The target is a diguanylate cyclase from Pseudomonadota, an enzyme that makes the bacterial second messenger cyclic di-GMP. The sequence shown may be a single domain of it, and the binder is a nanobody (VHH).

Target sequence: MLMIDVDHFKTINDEDGHEAGDRALRGLAQTLGQTVRATDLAGRWGGEEFLVICPETGPGGALTLAETLRGRVEGADFGLPRRVTVSIGVASSHAGIALDALLRDADAALYRAKAAGRNRVATTRPSAEPAG

Starting nanobody: QVQLQQSGGGLVQAGGSLRLSCAASGRTEGRISSGWFRQAPGKEREFVGGILLLIGRTTYADSVRGRFTISRDDAKATVYLQMNSLKPEDTAVYYCATGDLSRRRAFFEDGLIWGQGTQVTVSS

In silico complex, binder last:
Amino acid sequence: MLMIDVDHFKTINDEDGHEAGDRALRGLAQTLGQTVRATDLAGRWGGEEFLVICPETGPGGALTLAETLRGRVEGADFGLPRRVTVSIGVASSHAGIALDALLRDADAALYRAKAAGRNRVATTRPSAEPAG
Amino acid sequence: QVQLQQSGGGLVQAGGSLRLSCAASGRTEGRISSGWFRQAPGKEREFVGGILLLIGRTTYADSVRGRFTISRDDAKATVYLQMNSLKPEDTAVYYCATGDLSRRRAFFEDGLIWGQGTQVTVSS
Repeated sequence: MLMIDVDHFKTINDEDGHEAGDRALRGLAQTLGQTVRATDLAGRWGGEEFLVICPETGPGGALTLAETLRGRVEGADFGLPRRVTVSIGVASSHAGIALDALLRDADAALYRAKAAGRNRVATTRPSAEPAG
Repeated sequence: QVQLQQSGGGLVQAGGSLRLSCAASGRTEGRISSGWFRQAPGKEREFVGGILLLIGRTTYADSVRGRFTISRDDAKATVYLQMNSLKPEDTAVYYCATGDLSRRRAFFEDGLIWGQGTQVTVSS
């Protein structure tokens, strides 16, 4: 699962206009559609936030997909005066994880990508340390 | 296969409140997100707010933040838009939309499942 947010989207709107923001969102949506597999599901759930669900992709594959997408967005020409980038949080299913926990993990990973400087992929760290 | 039925709306004075409903029927288990959009006369459709259904996370357009609240009733597969402190500028046709995992391109404009729209009119 990938949670994706357009970096500095407010700046794009404020400095380049709302039509530029709309072009950035359409460009991202097109890039997503061209990058995901036929079995993957992708879409926008918020104003500038997107979600990809990879039901037949393991943890390594999900990370590879996220990095491919990030790189394609960074390299794409959306016809805008500034380069558009995304931050991506990746969380992967493991035995016993509920879908809501997976979504929270992806959201937390997205926050870490933004905090680390944006234009990057972050994952959840395994919660492997035992108490005490 | 998911169908959306909107209800609520109508005429209200400025400062008033309304609650819109968006009831989903059919195969509702694939719904992952829901959103509200509006279109005022002579203007393009604009995003109002959205909710990620499994975790309840919401987001709102700046123009409505603090006045509008999205909530849900999972047992009824229904999403609500509570609109408080309404202004004449909020006058529009309001549409709910949902992203459904059963549809290819579930979240793009042409892949969303849309409700029929409901008129909200705020008089000054």

The site includes the target's strands around Leu41 and Leu51, the loop bearing Trp45, and the helices containing Ala29 and Leu99 to Asp107. Initially, CDR2 lies against Trp45 and the latter helix, while CDR3 meets the strands and Ala29. Numbering is sequential along each chain and follows no antibody scheme.

All structures and effects here are computed predictions, with no binding measurements behind them. Each mutant carries one substitution in the best nanobody so far, called the reference, and is compared with it.

## Mutant 1: Leu54Arg

Leu54Arg in CDR2 is predicted to strengthen binding. Leucine rests against the target's Leu99 and Leu103. Arginine keeps both contacts and also reaches Asp100, forming a salt bridge. Its long aliphatic stem probably stands in for leucine while its tip pairs with the acid. This mutant becomes the reference.

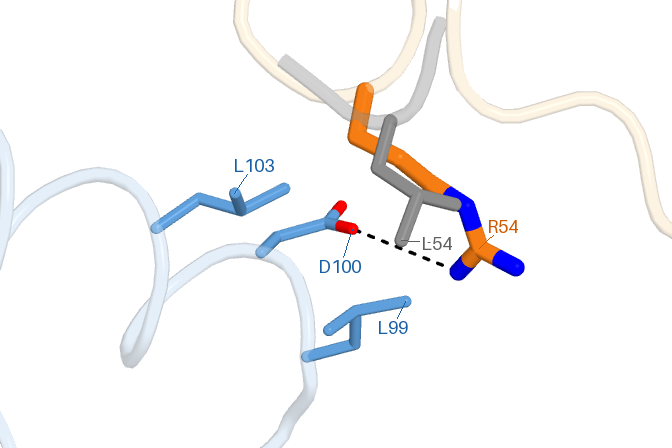
Leu54Arg, with the old side chain in gray, the new one in orange, and target Leu99, Asp100 and Leu103 in blue. Dashes in these pictures mark polar contacts in a single prediction; a bond that most other predictions lack is treated as absent in the text.

## Mutant 2: Ile55Met

With Ile55Met in CDR2, predicted affinity decreases sharply. Isoleucine sits against the target's Asp100, Leu103 and Arg104, whereas the mutant cannot be placed reliably. Methionine is also hydrophobic, so the compact, branched shape of isoleucine may be what matters. Ile55 stays.

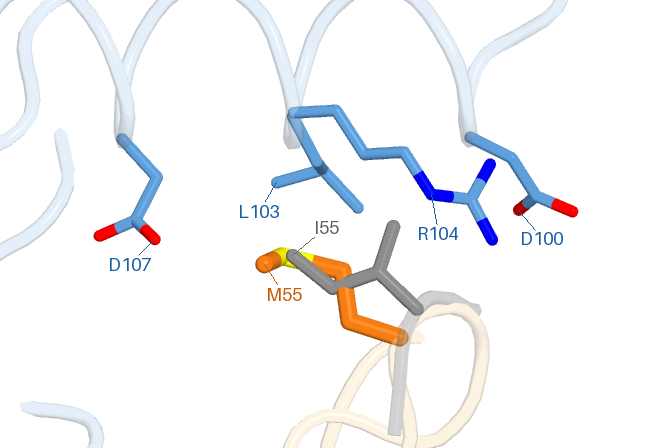
Ile55Met beside target Asp100, Leu103, Arg104 and Asp107.

## Mutant 3: Arg57Asn

Arg57Asn in CDR2 is expected to reduce affinity. Arginine lies against the target's Trp45 and forms salt bridges with Glu49 and Asp107. The mutant's binding mode is uncertain, but a short, neutral amide presumably cannot replace those charge pairs. The reference is unchanged.

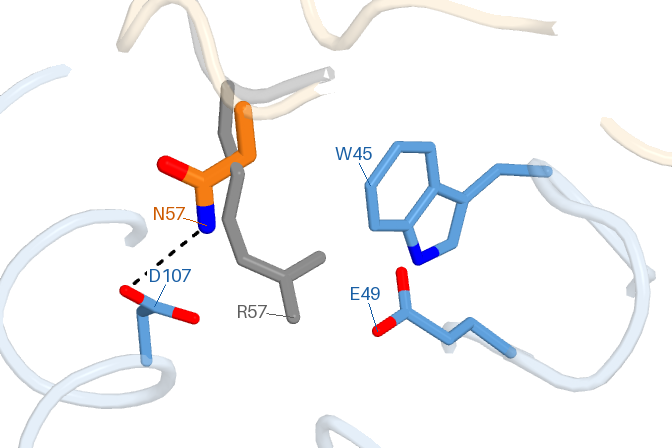
Arg57Asn with target Trp45, Glu49 and Asp107.

## Mutant 4: Leu112Tyr

The predicted effect of Leu112Tyr in CDR3 is positive. Leucine has no consistent partner on the target, while tyrosine makes a hydrogen bond to the backbone of Trp45. Its longer reach and hydroxyl group likely provide an extra anchor on this loop. Tyr112 is carried forward.

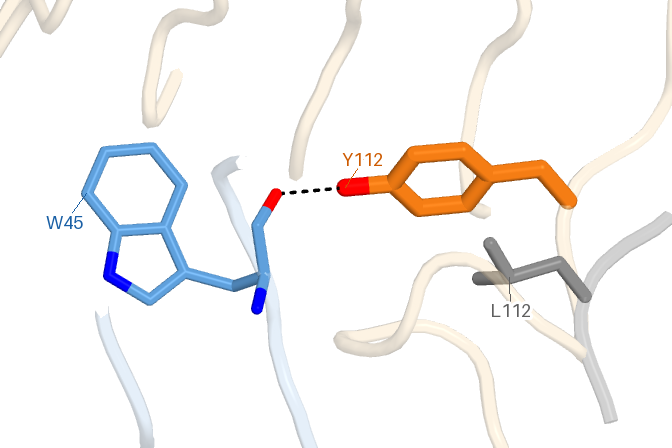
Leu112Tyr near target Trp45.

## Mutant 5: Ile51Asn

Ile51Asn in CDR2 is predicted to be strongly deleterious. Isoleucine only grazes the target's Trp45, yet the mutant yields no dependable complex. Direct contacts do not explain so large a loss; the hydrophobic side chain may support CDR2 from within the nanobody. Ile51 is retained.

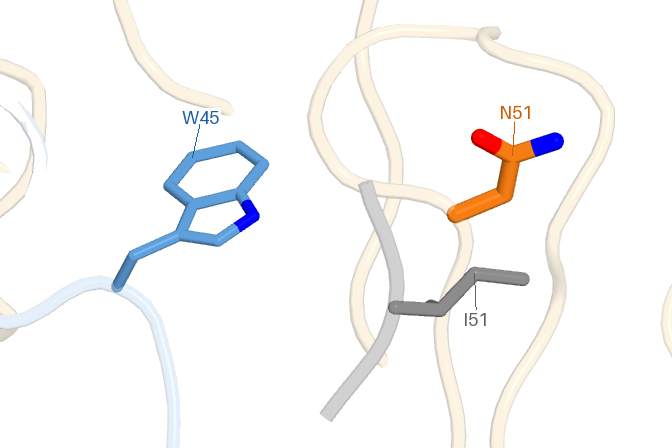
Ile51Asn near target Trp45.

## Mutant 6: Arg54Ser

Predicted affinity decreases with Arg54Ser in CDR2. Serine still touches the target's Asp100 but loses arginine's salt bridge to it and the contact with Leu103. Together with the leucine comparison, this suggests that both length and positive charge are useful here. Arg54 stays.

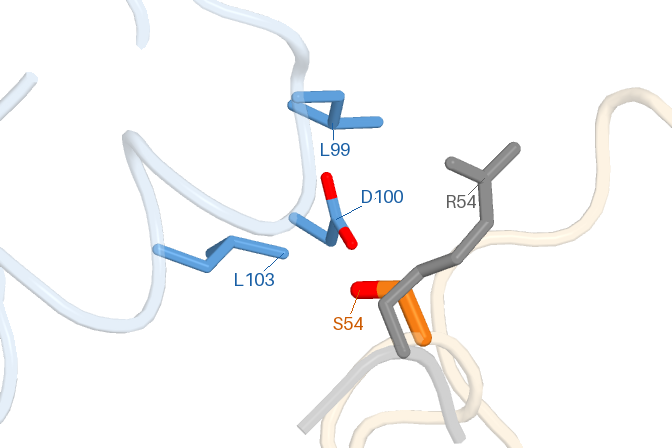
Arg54Ser beside target Leu99, Asp100 and Leu103.

## Mutant 7: Phe108Gly

Phe108Gly in CDR3 is predicted to weaken binding. In the reference, the ring covers the target's Leu41, Ala42, Gly43 and Leu51, while glycine makes no lasting contact.

The nanobody shifts: its Ile32 meets target Leu51, its Phe107 meets Ala29, and its Ser33 hydrogen-bonds to the Arg44 backbone. Its Glu109 loses a salt bridge to that same arginine. The new contacts apparently fail to make up for the losses, and Phe108 is kept.

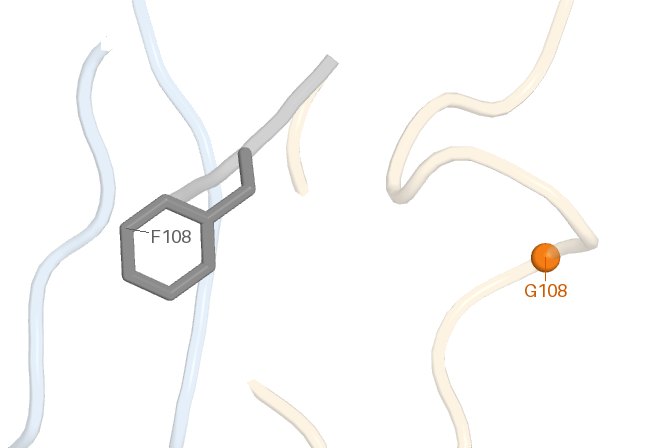
Phe108Gly, with the old binder overlaid on the new pose and no target residue near enough to draw.

## Mutant 8: Ile55Glu

Ile55Glu in CDR2 is expected to reduce affinity greatly. Isoleucine contacts the target's Leu103, Arg104 and Asp107 in the current reference, and no reliable arrangement emerges with glutamate. As with methionine, losing the branched hydrophobic shape is a plausible cause, perhaps compounded by a negative charge near target Asp100 and Asp107. The substitution is dropped.

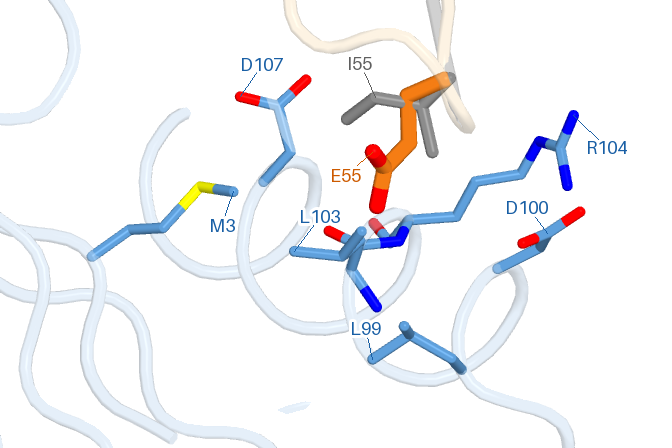
Ile55Glu overlaid on the earlier design's pose, with target residues including Asp100, Leu103, Arg104 and Asp107.

## Mutant 9: Phe108Ile

For Phe108Ile in CDR3, the predicted effect is negative. The ring's contacts with target Leu41 to Gly43 and Leu51 give way to a glancing touch on Ala29. The nanobody moves, bringing its Ile32, Ser33 and Phe107 against target Leu51, Trp45 and Leu32, respectively. A smaller aliphatic group seems unable to replace the broad aromatic face, so Phe108 remains.

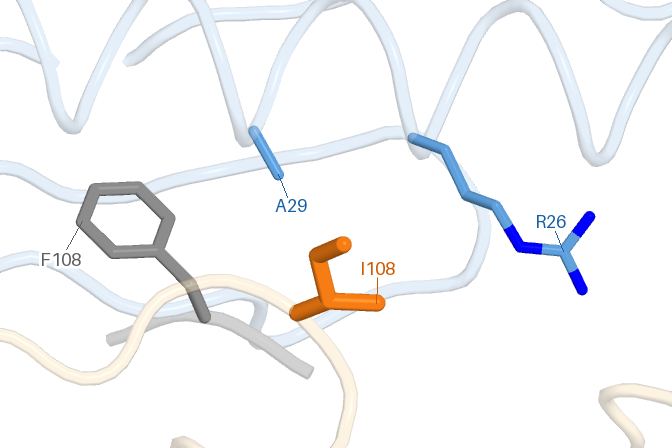
Phe108Ile near target Arg26 and Ala29, with the old binder overlaid on the new pose.

## Mutant 10: Leu52Tyr

Leu52Tyr in CDR2 is predicted to be deleterious. Both side chains lie against the target's Trp45. With tyrosine, however, binder Arg57 loses its own contact with Trp45, and binder Glu109 loses its salt bridge to target Arg44. The larger ring may crowd its neighbors around the tryptophan. Leu52 stays.

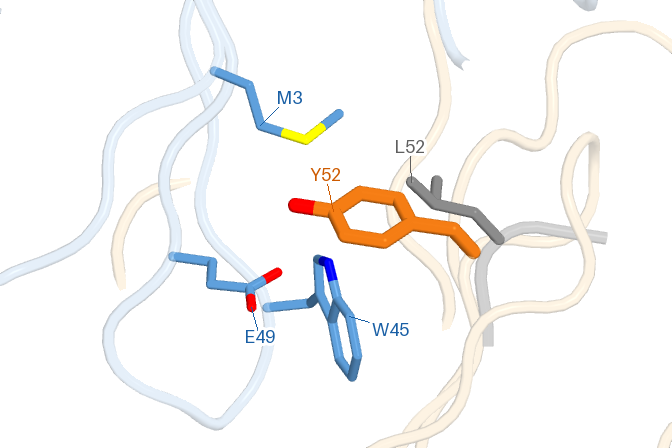
Leu52Tyr with target Met3, Trp45 and Glu49.

## Mutant 11: Arg57Lys

With Arg57Lys in CDR2, predicted affinity increases substantially. Lysine preserves the contact with target Trp45 and the salt bridges to Glu49 and Asp107, and adds packing against Met3 and Asp107. Arginine's close approach to the target's positively charged Lys114 disappears, and binder Glu109 gains a contact with Trp45.

The slimmer cation probably fits between the acids better while meeting less repulsion. Lys57 joins the reference.

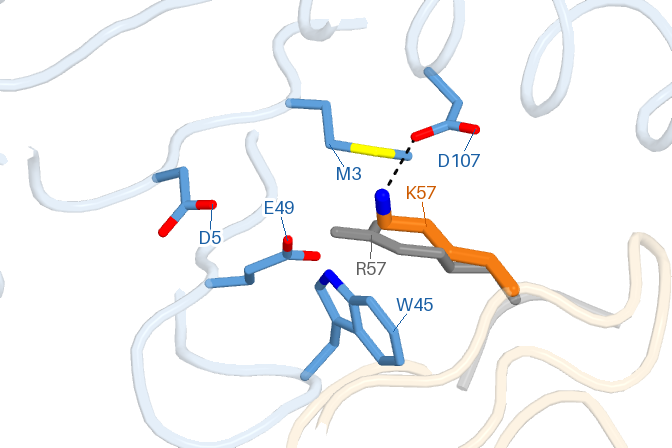
Arg57Lys among target Met3, Asp5, Trp45, Glu49 and Asp107.

## Mutant 12: Ser33Asn

Ser33Asn in CDR1 is predicted to weaken binding markedly. Serine has no persistent target contact in the reference, and asparagine merely brushes Trp45. Binder Arg54 gains a contact with target Leu99, and binder Tyr112 a hydrogen bond to the Arg44 backbone. Meanwhile, binder Lys57 and Asp62 lose packing against target Met3 and Lys10, respectively. These mixed changes do not readily explain the size of the loss. Ser33 is retained.

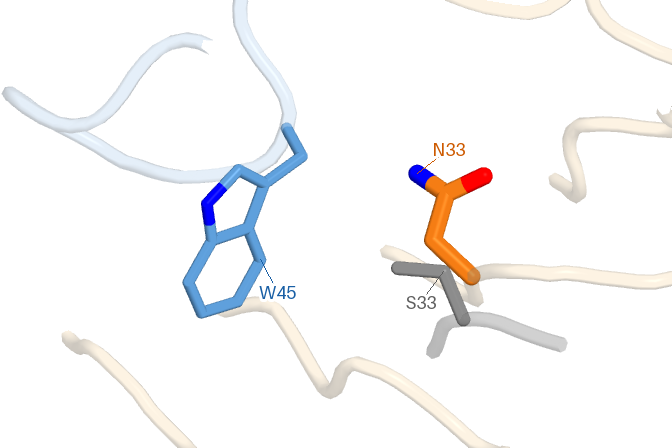
Ser33Asn near target Trp45.

## Mutant 13: Gly99Leu

Gly99Leu in CDR3 is expected to enhance affinity. Where glycine has no stable contact, leucine reaches the target's Gly43 and Leu51, likely covering a nonpolar patch on the strands.

The nanobody also repositions. Its Ile32 meets target Leu41, its Arg54 meets the target's own Leu99, and its Thr59 hydrogen-bonds to Glu49. Binder Lys57 gives up its Glu49 salt bridge and Met3 contact, and binder Asp62 its packing against Lys10, so the gain may reflect the whole rearrangement. This mutant becomes the reference.

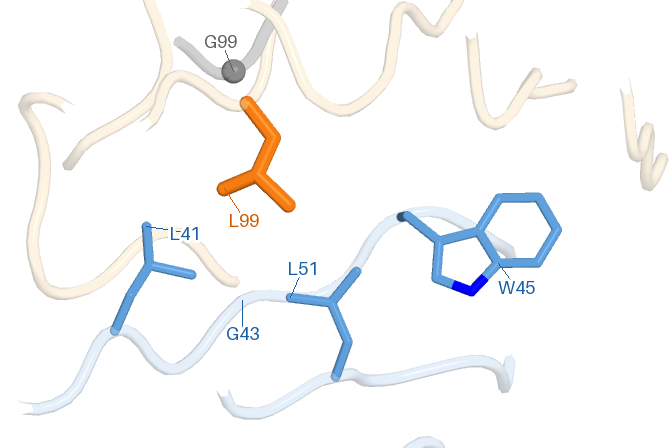
Gly99Leu with target Leu41, Gly43, Trp45 and Leu51, the old binder overlaid on the new pose.

## Mutant 14: Phe108Gln

The predicted effect of Phe108Gln in CDR3 is strongly negative. In the repositioned reference, the ring sits against the target's Leu25, Arg26, Ala29 and Arg44, and glutamine holds none of these contacts. Binder Thr59 loses its hold on target Glu49, and binder Arg104 loses its backbone pairing with target Ala42.

Binder Lys57 regains the Glu49 salt bridge, and binder Leu99 and Arg104 reach target Leu41, but this apparently cannot offset exchanging the ring for a polar amide. Phe108 stays.

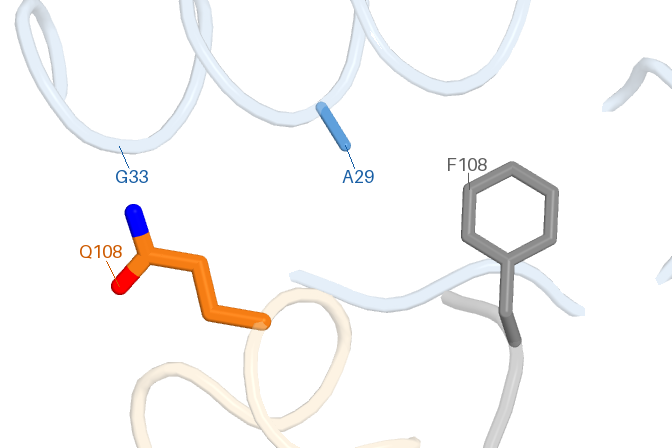
Phe108Gln near target Ala29 and Gly33, with the old binder overlaid on the new pose.

## Mutant 15: Leu52Ala

Predicted affinity decreases steeply with Leu52Ala in CDR2. Leucine rests on the target's Trp45, and the alanine mutant has no well-defined placement. A methyl group is probably too small to cover the indole ring. Given the tyrosine result, the position appears to suit an intermediate size. Leu52 is kept.

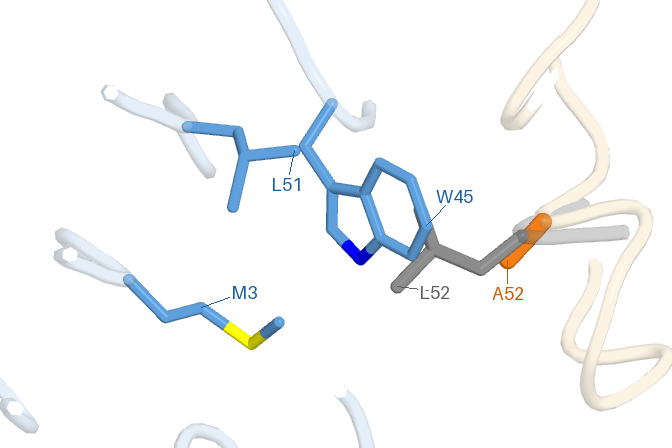
Leu52Ala with target Met3, Trp45 and Leu51.

## Mutant 16: Phe108Ile

Phe108Ile, now made in the reference containing Lys57 and Leu99, is predicted to be highly deleterious. Of the ring's target partners, isoleucine keeps only Ala29. As with glutamine, binder Lys57 regains its salt bridge to target Glu49, but binder Thr59 loses Glu49 and binder Arg104 loses its backbone bond to target Ala42. The ring may therefore help hold CDR3 against the strand. The substitution is not adopted.

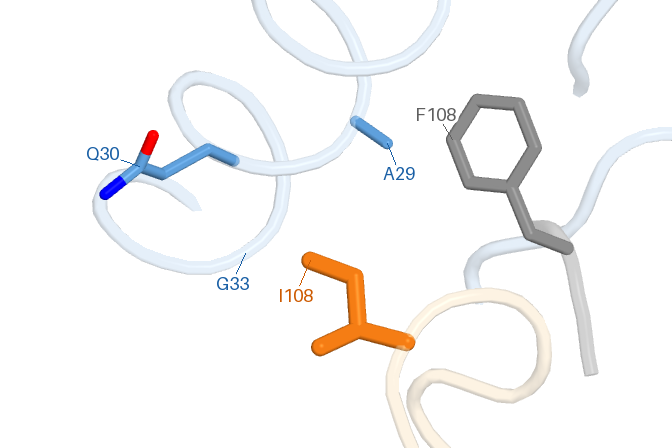
Phe108Ile near target Ala29, Gln30 and Gly33, with the old binder overlaid on the new pose.

## Final design

The best design combines Leu54Arg, Arg57Lys, Gly99Leu and Leu112Tyr. It is predicted to bind much more strongly than the starting nanobody, and its interface is modelled with confidence.

Final nanobody: QVQLQQSGGGLVQAGGSLRLSCAASGRTEGRISSGWFRQAPGKEREFVGGILLRIGKTTYADSVRGRFTISRDDAKATVYLQMNSLKPEDTAVYYCATLDLSRRRAFFEDGYIWGQGTQVTVSS

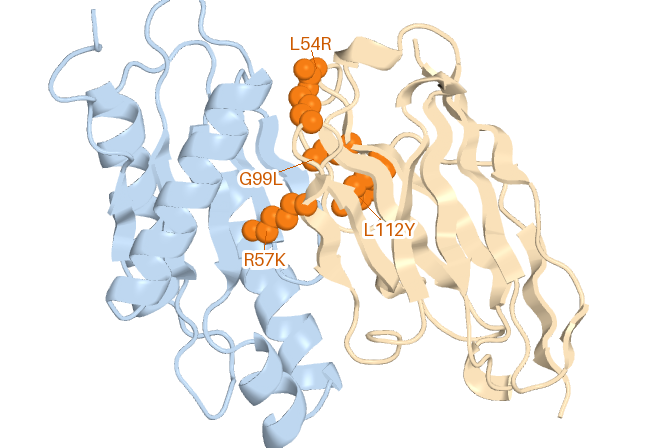
The final complex, with the target in pale blue, the binder in pale orange and the substituted side chains as orange spheres.

## What the target wants from a binder

In CDR2, the predictions favor positive charges facing the target's acidic helix: arginine at 54 for Asp100, and lysine at 57 for Asp107. Beside them, they favor closely fitting aliphatic residues, with Leu52 on target Trp45 and Ile55 on target Leu103 and Arg104.

In CDR3, they favor leucine at 99 over target Gly43 and Leu51, phenylalanine at 108 against the Ala29 helix, and tyrosine at 112 to hydrogen-bond with the target backbone around Arg44 and Trp45. Binder residues 104 to 107 add hydrogen bonds along the target's Arg37 to Arg44 stretch, although no substitution tests them.

The predictions disfavor short neutral residues at binder positions 54 and 57, methionine or glutamate at 55, alanine or tyrosine at 52, and loss of the ring at 108. They also argue against asparagine at 33 or 51, even though these positions make little direct contact with the target.